Side-chain replacements in a minibinder against a [2Fe-2S]-binding domain-containing protein

Our target, a [2Fe-2S]-binding domain-containing protein from Spirochaetota: MNISFQLNGKQVQADIMPHLRCTEVLRETFHCFSLRCRCDNSDCGSCMILVDKNPVYACLMAAFELQNHEVWTIEGISEQDGFHDIVAGFHRANAQLCIHCAPARALATQALLEQSLNPTWKQLTDTAMSVNCGCTSLPCIIRAITCAARERARRQNAK

Our starting binder, 64 residues long: GEKVLKELKKIIRKLNKRFGSKIDEKFILKFFNSEEIKYYLKLLKRRLRIFRRNKIKFFKISFV

Here is the predicted structure of the unmutated complex.
Amino acid sequence: MNISFQLNGKQVQADIMPHLRCTEVLRETFHCFSLRCRCDNSDCGSCMILVDKNPVYACLMAAFELQNHEVWTIEGISEQDGFHDIVAGFHRANAQLCIHCAPARALATQALLEQSLNPTWKQLTDTAMSVNCGCTSLPCIIRAITCAARERARRQNAK
Amino acid sequence: GEKVLKELKKIIRKLNKRFGSKIDEKFILKFFNSEEIKYYLKLLKRRLRIFRRNKIKFFKISFV
Repeated sequence: MNISFQLNGKQVQADIMPHLRCTEVLRETFHCFSLRCRCDNSDCGSCMILVDKNPVYACLMAAFELQNHEVWTIEGISEQDGFHDIVAGFHRANAQLCIHCAPARALATQALLEQSLNPTWKQLTDTAMSVNCGCTSLPCIIRAITCAARERARRQNAK
Repeated sequence: GEKVLKELKKIIRKLNKRFGSKIDEKFILKFFNSEEIKYYLKLLKRRLRIFRRNKIKFFKISFV
């Protein structure tokens, strides 16, 4: 099946088997090697992508479901100026992230900041809980997301 | 078989109705062979388990 979608700001297409997991397609066909999924349950959250600005676990999504959507991985988000807001916020909060969780944490934070720069407690906790890692405490992640929101607000208001 | 198709339709309708997924049942039935349907059914069962356990939605997006 030929699928066509926007990946990291570029229109792409490929002939693929439509039932394959999106993690496999994005890694092997489109070289998004930041995507990590070895869990059978998809509880870790490390396979996170953004689809139409929403967090989605790519290992729970079939390839045909990419058709006509806007998809972002960390490879694309990391090239945007707004990525620095997230990095600065996590650094200011002393949030220690490993290579396994950092891309997913950044994507989840970006999705939240696209919705609100004054997130509610529920929005913060839902975002922080979307990735399960042992690297950093939940309170520290929540502070990091809050700091990232402040950094983004300063950037947008400085115009 | 017929049992697999019934289960597929049931899960798609539940994901669409309860969790706001927009899975195109007709597309799958038209373009997937029986092995692809079995594989996709396993994927949808995992999707439903995540929704039930955590109440964390597979964010409300269109899948077609």

Every structure and every effect on binding here is a computational prediction, and none has been measured.

Where does the binder sit? Its second helix and the loop after it lie against target M1, P18, H19 and F64. Its third helix crosses target L60, M61 and A62, with binder Y40 hydrogen-bonding to target E65 and binder R47 forming a salt bridge to that same glutamate. Its C-terminal tail rests near target V51 and V56. Each trial makes one replacement in the binder and is compared with the running best, which at first is the starting design.

1. We begin with F31->N, in the second helix, where the phenylalanine leans on target M1. Is this an upgrade over the running best? Yes, it is a predicted upgrade, and we carry it forward. The asparagine has no lasting contact with the target, while binder R49 gains a hydrogen bond to the backbone of target N41. Perhaps a small polar residue suits this edge of the interface and lets the binder settle differently.

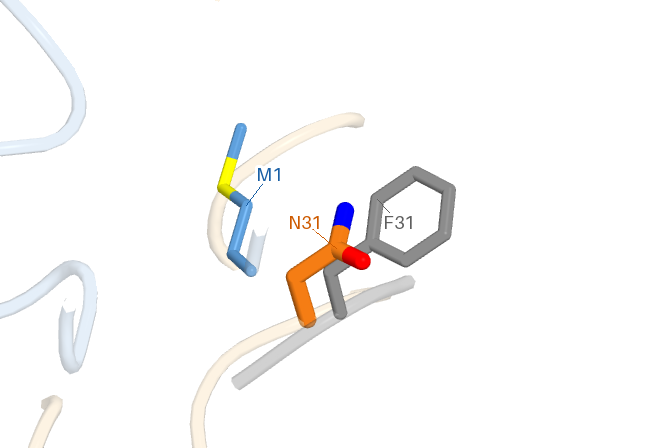
F31->N beside target M1, with the old side chain gray, the new one orange and the target's residues blue. Only one of the repeated predictions is pictured each time, with dashes for its possible hydrogen bonds; the text follows the consensus of the predictions, so the two can differ.

2. V64->P changes the binder's last residue, a valine that only grazes target F64. Which direction does binding move? Nowhere; the prediction stays flat, and valine stays. The proline finds no steady partner, and binder S62 loses a backbone hydrogen bond to target H69. In this pose, a stiffer chain end seems to buy nothing.

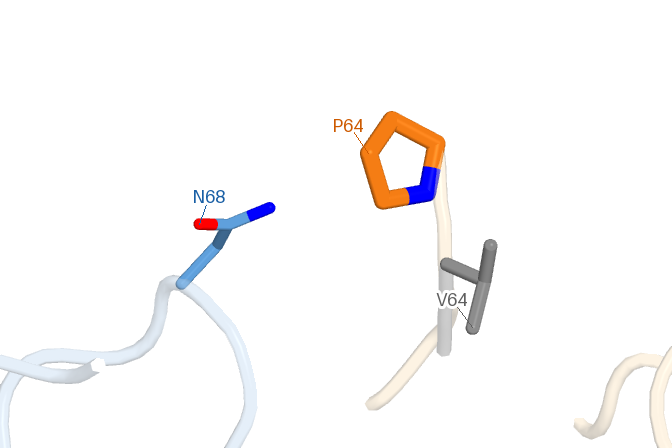
V64->P near target N68, with the old binder laid onto the new pose.

3. I28->V trims one carbon from a second-helix residue resting against target F64. Is this variant worth synthesizing if we want tighter binding? Likely so: predicted binding improves, and it becomes the running best. Valine still reaches target F64, and binder F27, L43 and R46 gain contacts with target P18, R21 and N41, respectively. Binder R46 also stops crowding the like charge of target R21, although binder Y39 leaves target H19 and the hydrogen bond from binder R49 disappears. The smaller side chain may allow a snugger fit with less repulsion.

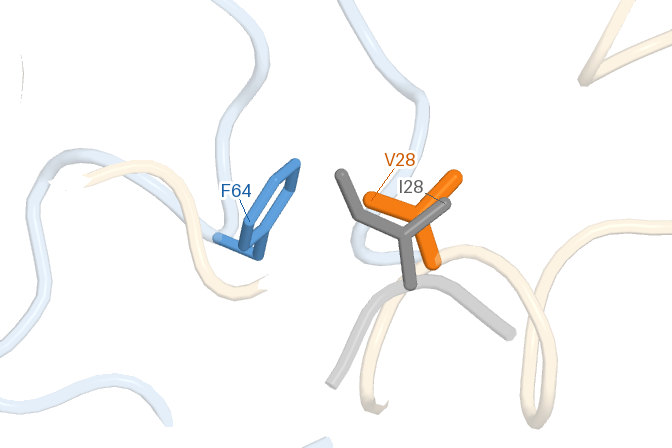
I28->V beside target F64.

4. F32->Y adds a hydroxyl to a loop residue whose ring nestles among target P18, H19 and F64. Does it reduce the binder's affinity? Yes, predicted affinity falls sharply, so we keep phenylalanine. Tyrosine retains all three contacts and even adds a hydrogen bond to the backbone of target P18, so the contacts do not explain the loss. One possibility is that taking the hydroxyl out of water costs more than the new bond repays.

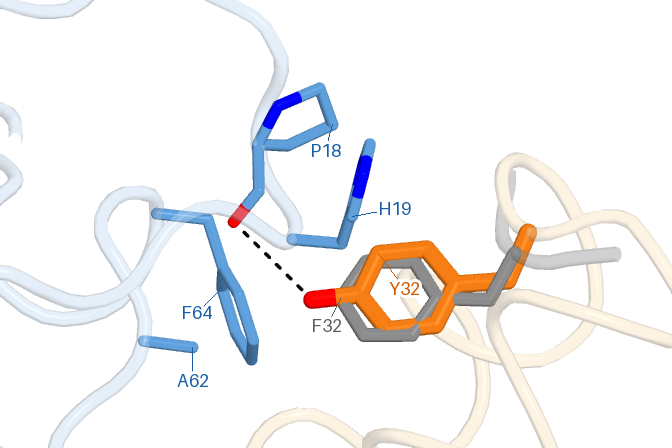
F32->Y among target P18, H19, A62 and F64.

5. F32->S takes that same ring away from target P18, H19 and F64. Is serine an upgrade? No, it is a large predicted downgrade, and we discard it. Serine hydrogen-bonds to target H19, but the binder shifts, its F27 leaving target P18 and its L43 leaving target R21. Together with the tyrosine result, this suggests that the spot prefers a wholly nonpolar ring to an extra hydrogen bond.

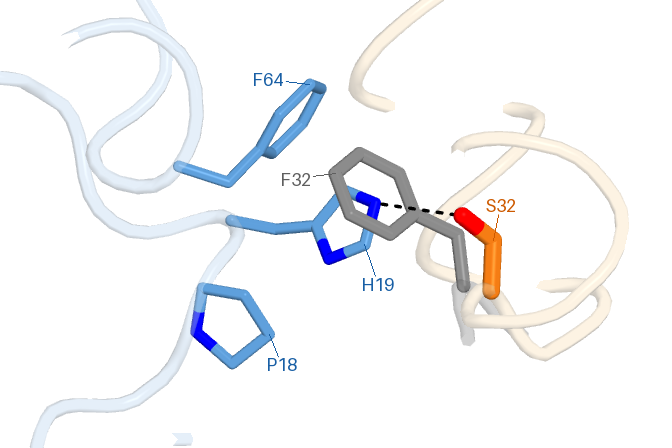
F32->S with target P18, H19 and F64.

6. V28->A further shortens the side chain lying against target F64. Which way does binding go? Downward, in the prediction, so valine remains. Alanine no longer holds contact with the target, and it is not enough that binder Y39 regains target H19 and binder R53 pairs with target D43. Position 28 seems to have a preferred size, smaller than isoleucine but long enough to reach the target's ring.

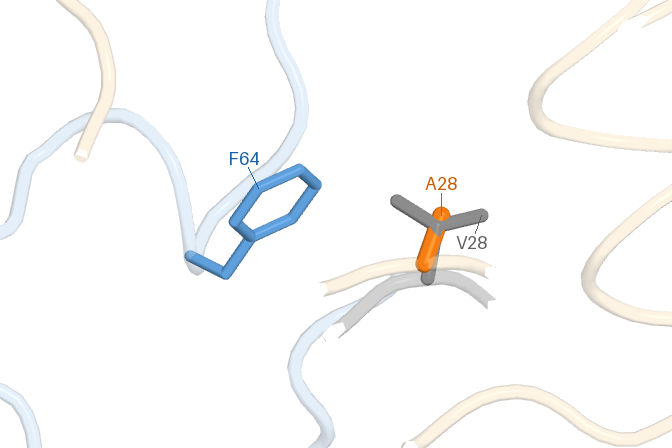
V28->A beside target F64.

7. K57->Y replaces a tail lysine that has no regular partner on the target. Would this one be worth making for tighter binding? Probably not; computed binding looks unchanged, and lysine stays. The tyrosine does lie against target P55, as aromatic rings often do with proline, but one contact from a possibly mobile tail may count for little.

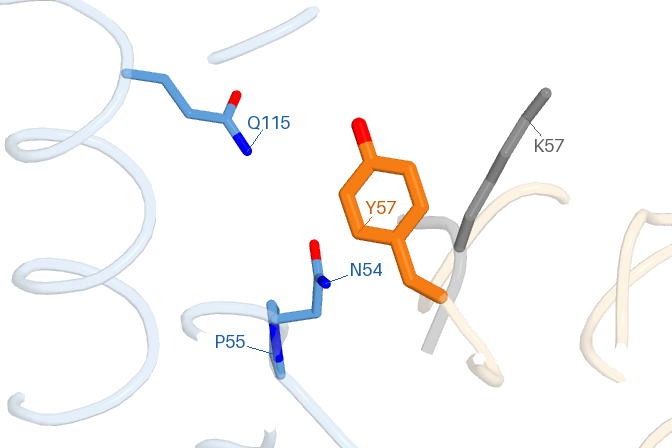
K57->Y with target N54, P55 and Q115.

8. Next door, F58->L replaces a ring that touches target P55. Does affinity suffer? No, predicted affinity seems steady, and the running best stands. Leucine only brushes target P55, D126 and T127, which suggests that the ring's contact contributes little in this design.

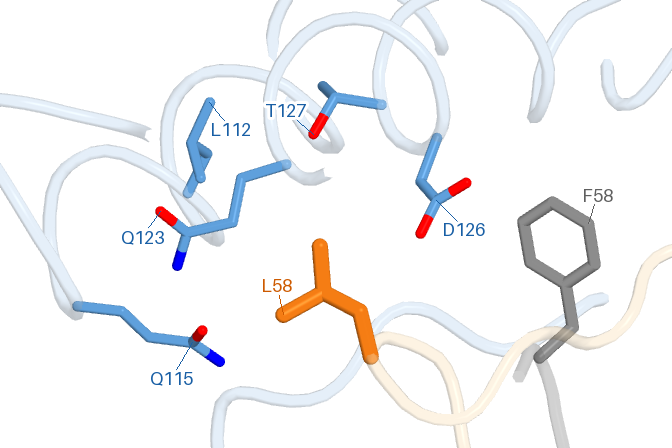
F58->L with target L112, Q115, Q123, D126 and T127, the old binder laid onto the new pose.

9. Back in the second helix, F27->M alters a residue spanning target M1, P18 and F64. Is that an improvement on the running best? No, it is a predicted downgrade, and phenylalanine stays. Methionine keeps target M1 and F64 but loses P18. Although it is also hydrophobic, a thin, flexible chain probably covers this patch less well than a broad ring.

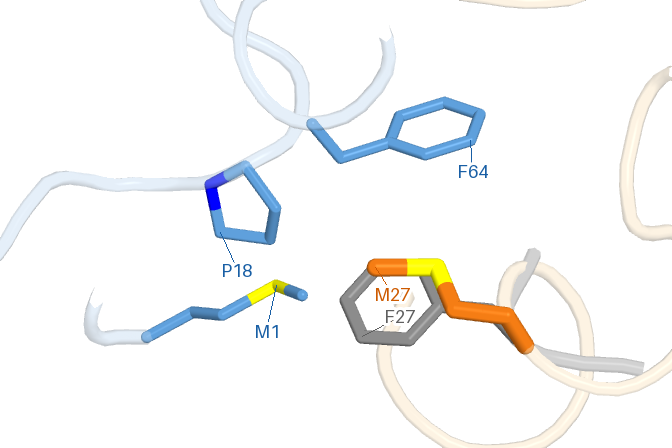
F27->M among target M1, P18 and F64.

10. F59->K puts a charge in the tail, where the phenylalanine just skims target P55, V56 and Y57. Where does binding head? Nowhere; it is computed to stay level, and we do not adopt the replacement. Lysine makes no lasting contact. With the ring so lightly engaged in this pose, there is presumably little to lose.

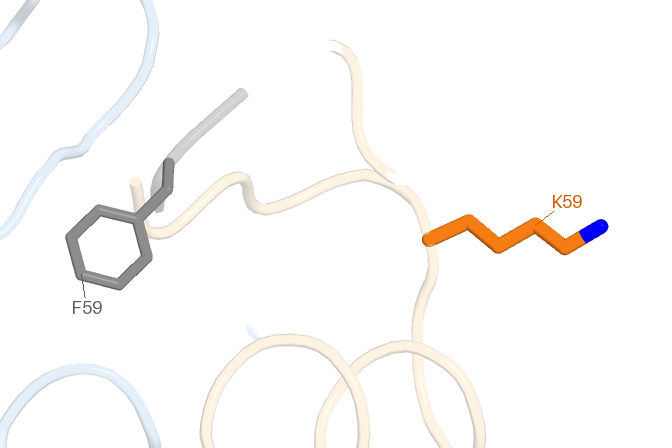
F59->K with the old binder laid onto the new pose and no target residue close enough to draw.

11. F58->M offers another substitute for the ring beside target P55. Should we synthesize it in hope of tighter binding? Probably not; predicted binding is about the same, so phenylalanine remains. Methionine lies against target D126 instead. Phenylalanine, leucine and methionine all fare alike here, so the exact shape of this side chain appears unimportant.

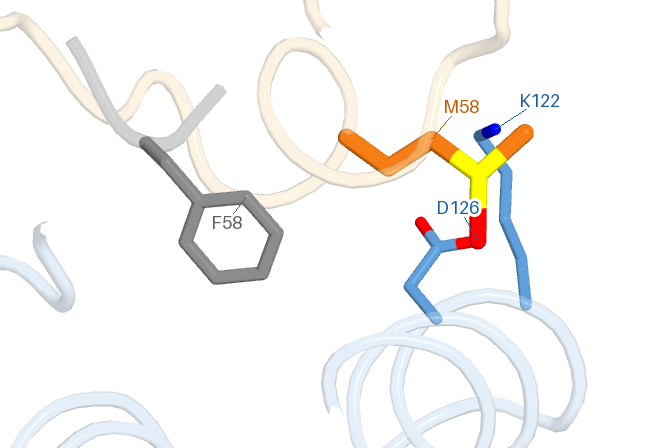
F58->M with target K122 and D126, the old binder laid onto the new pose.

12. I23->H changes a loop residue that sits against target F64. Does it weaken the binder's hold? No, modelled affinity seems steady, and we stay with isoleucine. Histidine only grazes target E65, but in the tail, binder I61 meets target M61, binder F63 meets target F64, and binder S62 makes a backbone hydrogen bond to target H69. These gains may offset the lost hydrophobic contact.

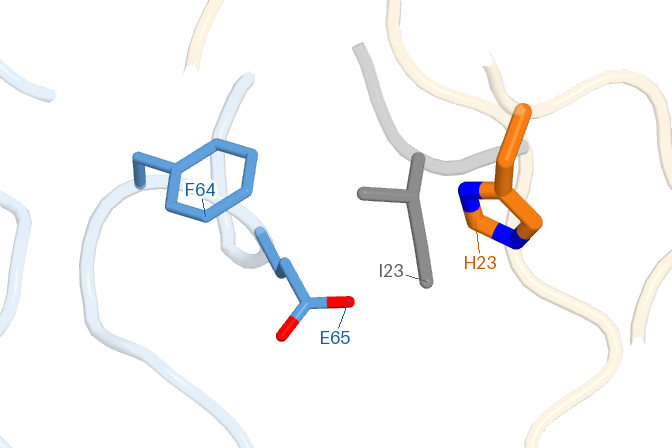
I23->H near target F64 and E65.

13. E36->Q removes the charge from a third-helix residue that both touches and hydrogen-bonds to target H19. Is it an upgrade? No, the prediction is a sideways move, and glutamate stays. Glutamine keeps both interactions, while binder Y39 picks up target H19 and binder I50 picks up target L60. The negative charge itself seems dispensable.

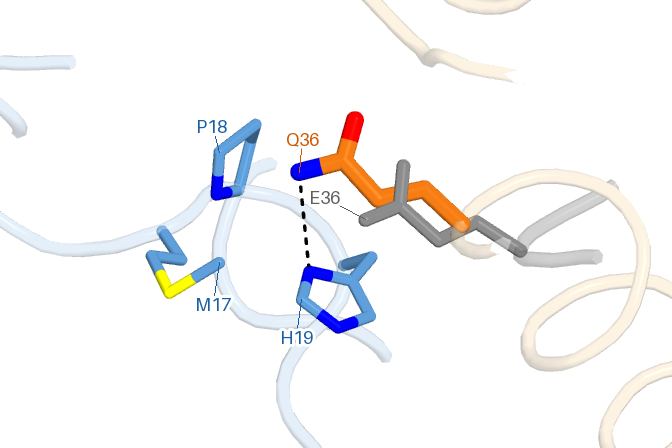
E36->Q with target M17, P18 and H19.

14. E36->L puts a purely nonpolar side chain in place of that same partner of target H19. Which direction does binding take? Neither; it stays flat in the prediction, and the running best is unchanged. Leucine touches the histidine without a hydrogen bond, the binder shifts, and its Y39 loses contact with target R21. Apparently the hydrogen bond is optional too, at least while something lies against the histidine.

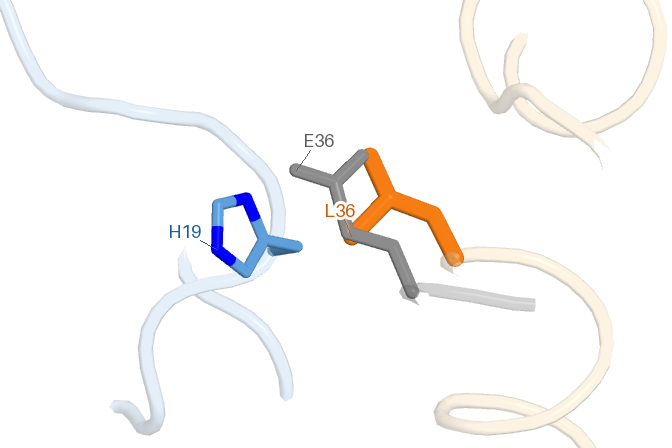
E36->L beside target H19.

15. V64->P comes up again, now in a binder carrying V28, whose terminal valine has no steady hold on the target. Is this variant worth synthesizing for tighter binding? Yes, likely so: it is predicted to bind better and becomes the running best. Proline tucks against target V51, M61 and H69. The backbones of binder I56 and F58 hydrogen-bond to target K122 and D126, respectively, and binder K57 also meets that aspartate, though binder L43 loses target R21. The rigid proline may help seat the whole tail. Only I28->V separates this variant from that of trial 2, and the contacts do not reveal why it should make the difference.

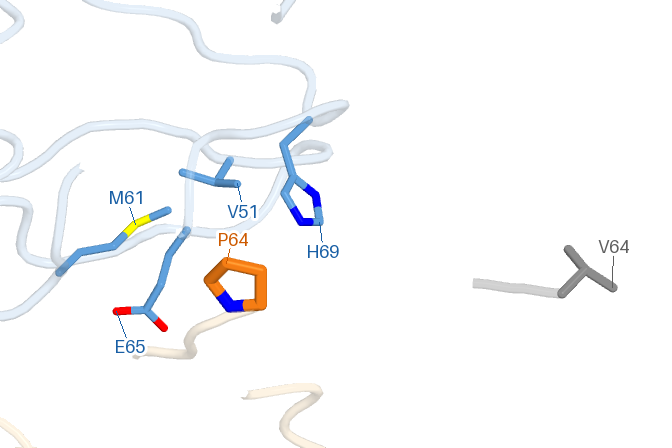
V64->P with target V51, M61, E65 and H69, the old binder laid onto the new pose.

16. F59->K also returns, with the phenylalanine now surrounded by target P55, A108, A111, L112, D126, T127 and S130. Does it reduce affinity? Yes, predicted affinity drops steeply, and we keep the ring. Lysine merely brushes target D126. The backbone hydrogen bonds to target K122 and D126 vanish, as does the contact of binder F58 with target Q123, although binder R46 and R53 gain target D40 and D43. Unlike in trial 10, the ring seems to anchor the tail in a largely nonpolar pocket, where a charge would be costly to bury.

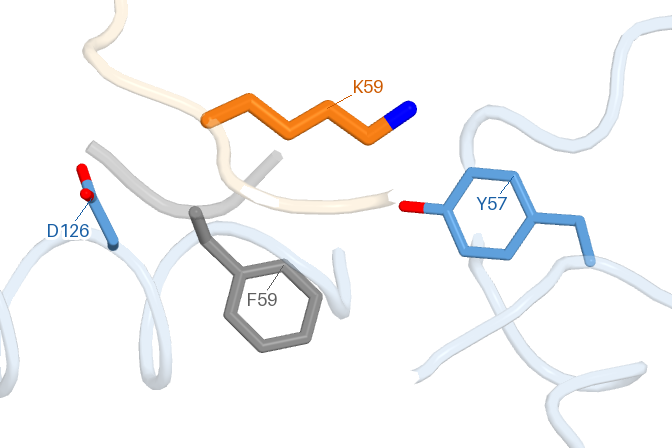
F59->K with target Y57 and D126, the old binder laid onto the new pose.

17. I61->Q puts a polar amide where isoleucine lies along target P55, V56 and Y57. Is this a step up from the running best? No, it is a predicted step down, so isoleucine stays. Glutamine finds no stable contact, and the binder shifts. Its I56, K57 and F58 lose interactions at target K122 and D126, while its L43 and R53 regain target R21 and D43. A hydrophobic side chain probably helps hold the tail against this target strand.

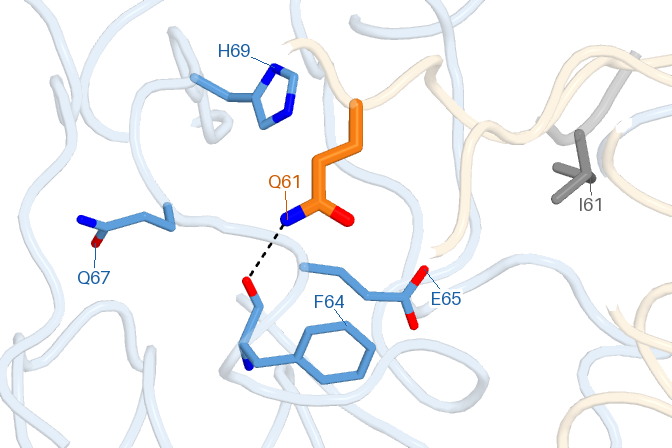
I61->Q with target F64, E65, Q67 and H69, the old binder laid onto the new pose.

18. R46->S shortens a third-helix residue that stretches across target N41 and L60. Which way does binding move? Downward, by the prediction, and arginine remains. Serine scarcely reaches either partner. Since the arginine makes no salt bridge here, its value may lie in the surface its long side chain covers.

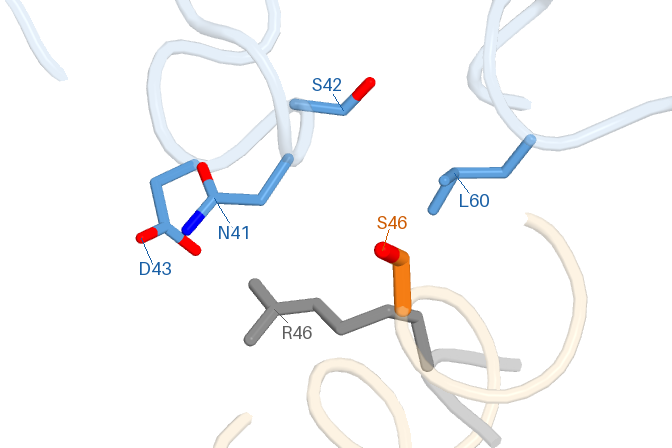
R46->S with target N41, S42, D43 and L60.

The best design overall comes from trial 15 and carries F31->N, I28->V and V64->P. It is predicted to bind far better than the starting design, and its interface is modelled with confidence.

Its sequence: GEKVLKELKKIIRKLNKRFGSKIDEKFVLKNFNSEEIKYYLKLLKRRLRIFRRNKIKFFKISFP

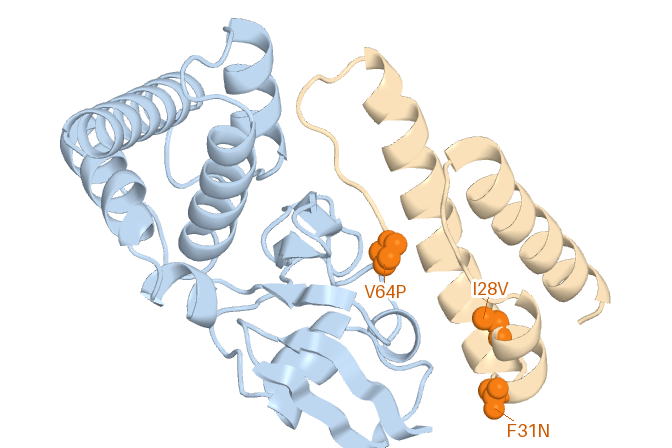
The whole final complex, with the target pale blue, the binder pale orange and the side chains that differ from the start as orange spheres.

So what does this target want from a binder? At the patch formed by target M1, P18, H19 and F64, the predictions favor phenylalanine at binder positions 27 and 32, valine at 28, and asparagine over phenylalanine at 31. Along the binder's third helix, they favor the long arginine over serine at 46, while 36 accepts glutamate, glutamine or leucine. Binder Y40 and R47 engage target E65 in both the starting and final models, though no trial tests them.

In the binder's tail, the predictions favor proline at 64 in the company of V28. With the tail seated, they favor phenylalanine at 59 in the pocket by target A108, A111 and L112, and hydrophobic isoleucine at 61 along the target strand. Binder positions 23, 57 and 58 look tolerant, but are tested only before the tail settles.

And what should we avoid? The predictions argue against shrinking binder positions 28 and 46 until they lose their partners, against giving up the ring at 27, and against polar or charged groups at 32 or, once the tail is seated, at 59 and 61. At position 32, even a new hydrogen bond comes with much weaker predicted binding.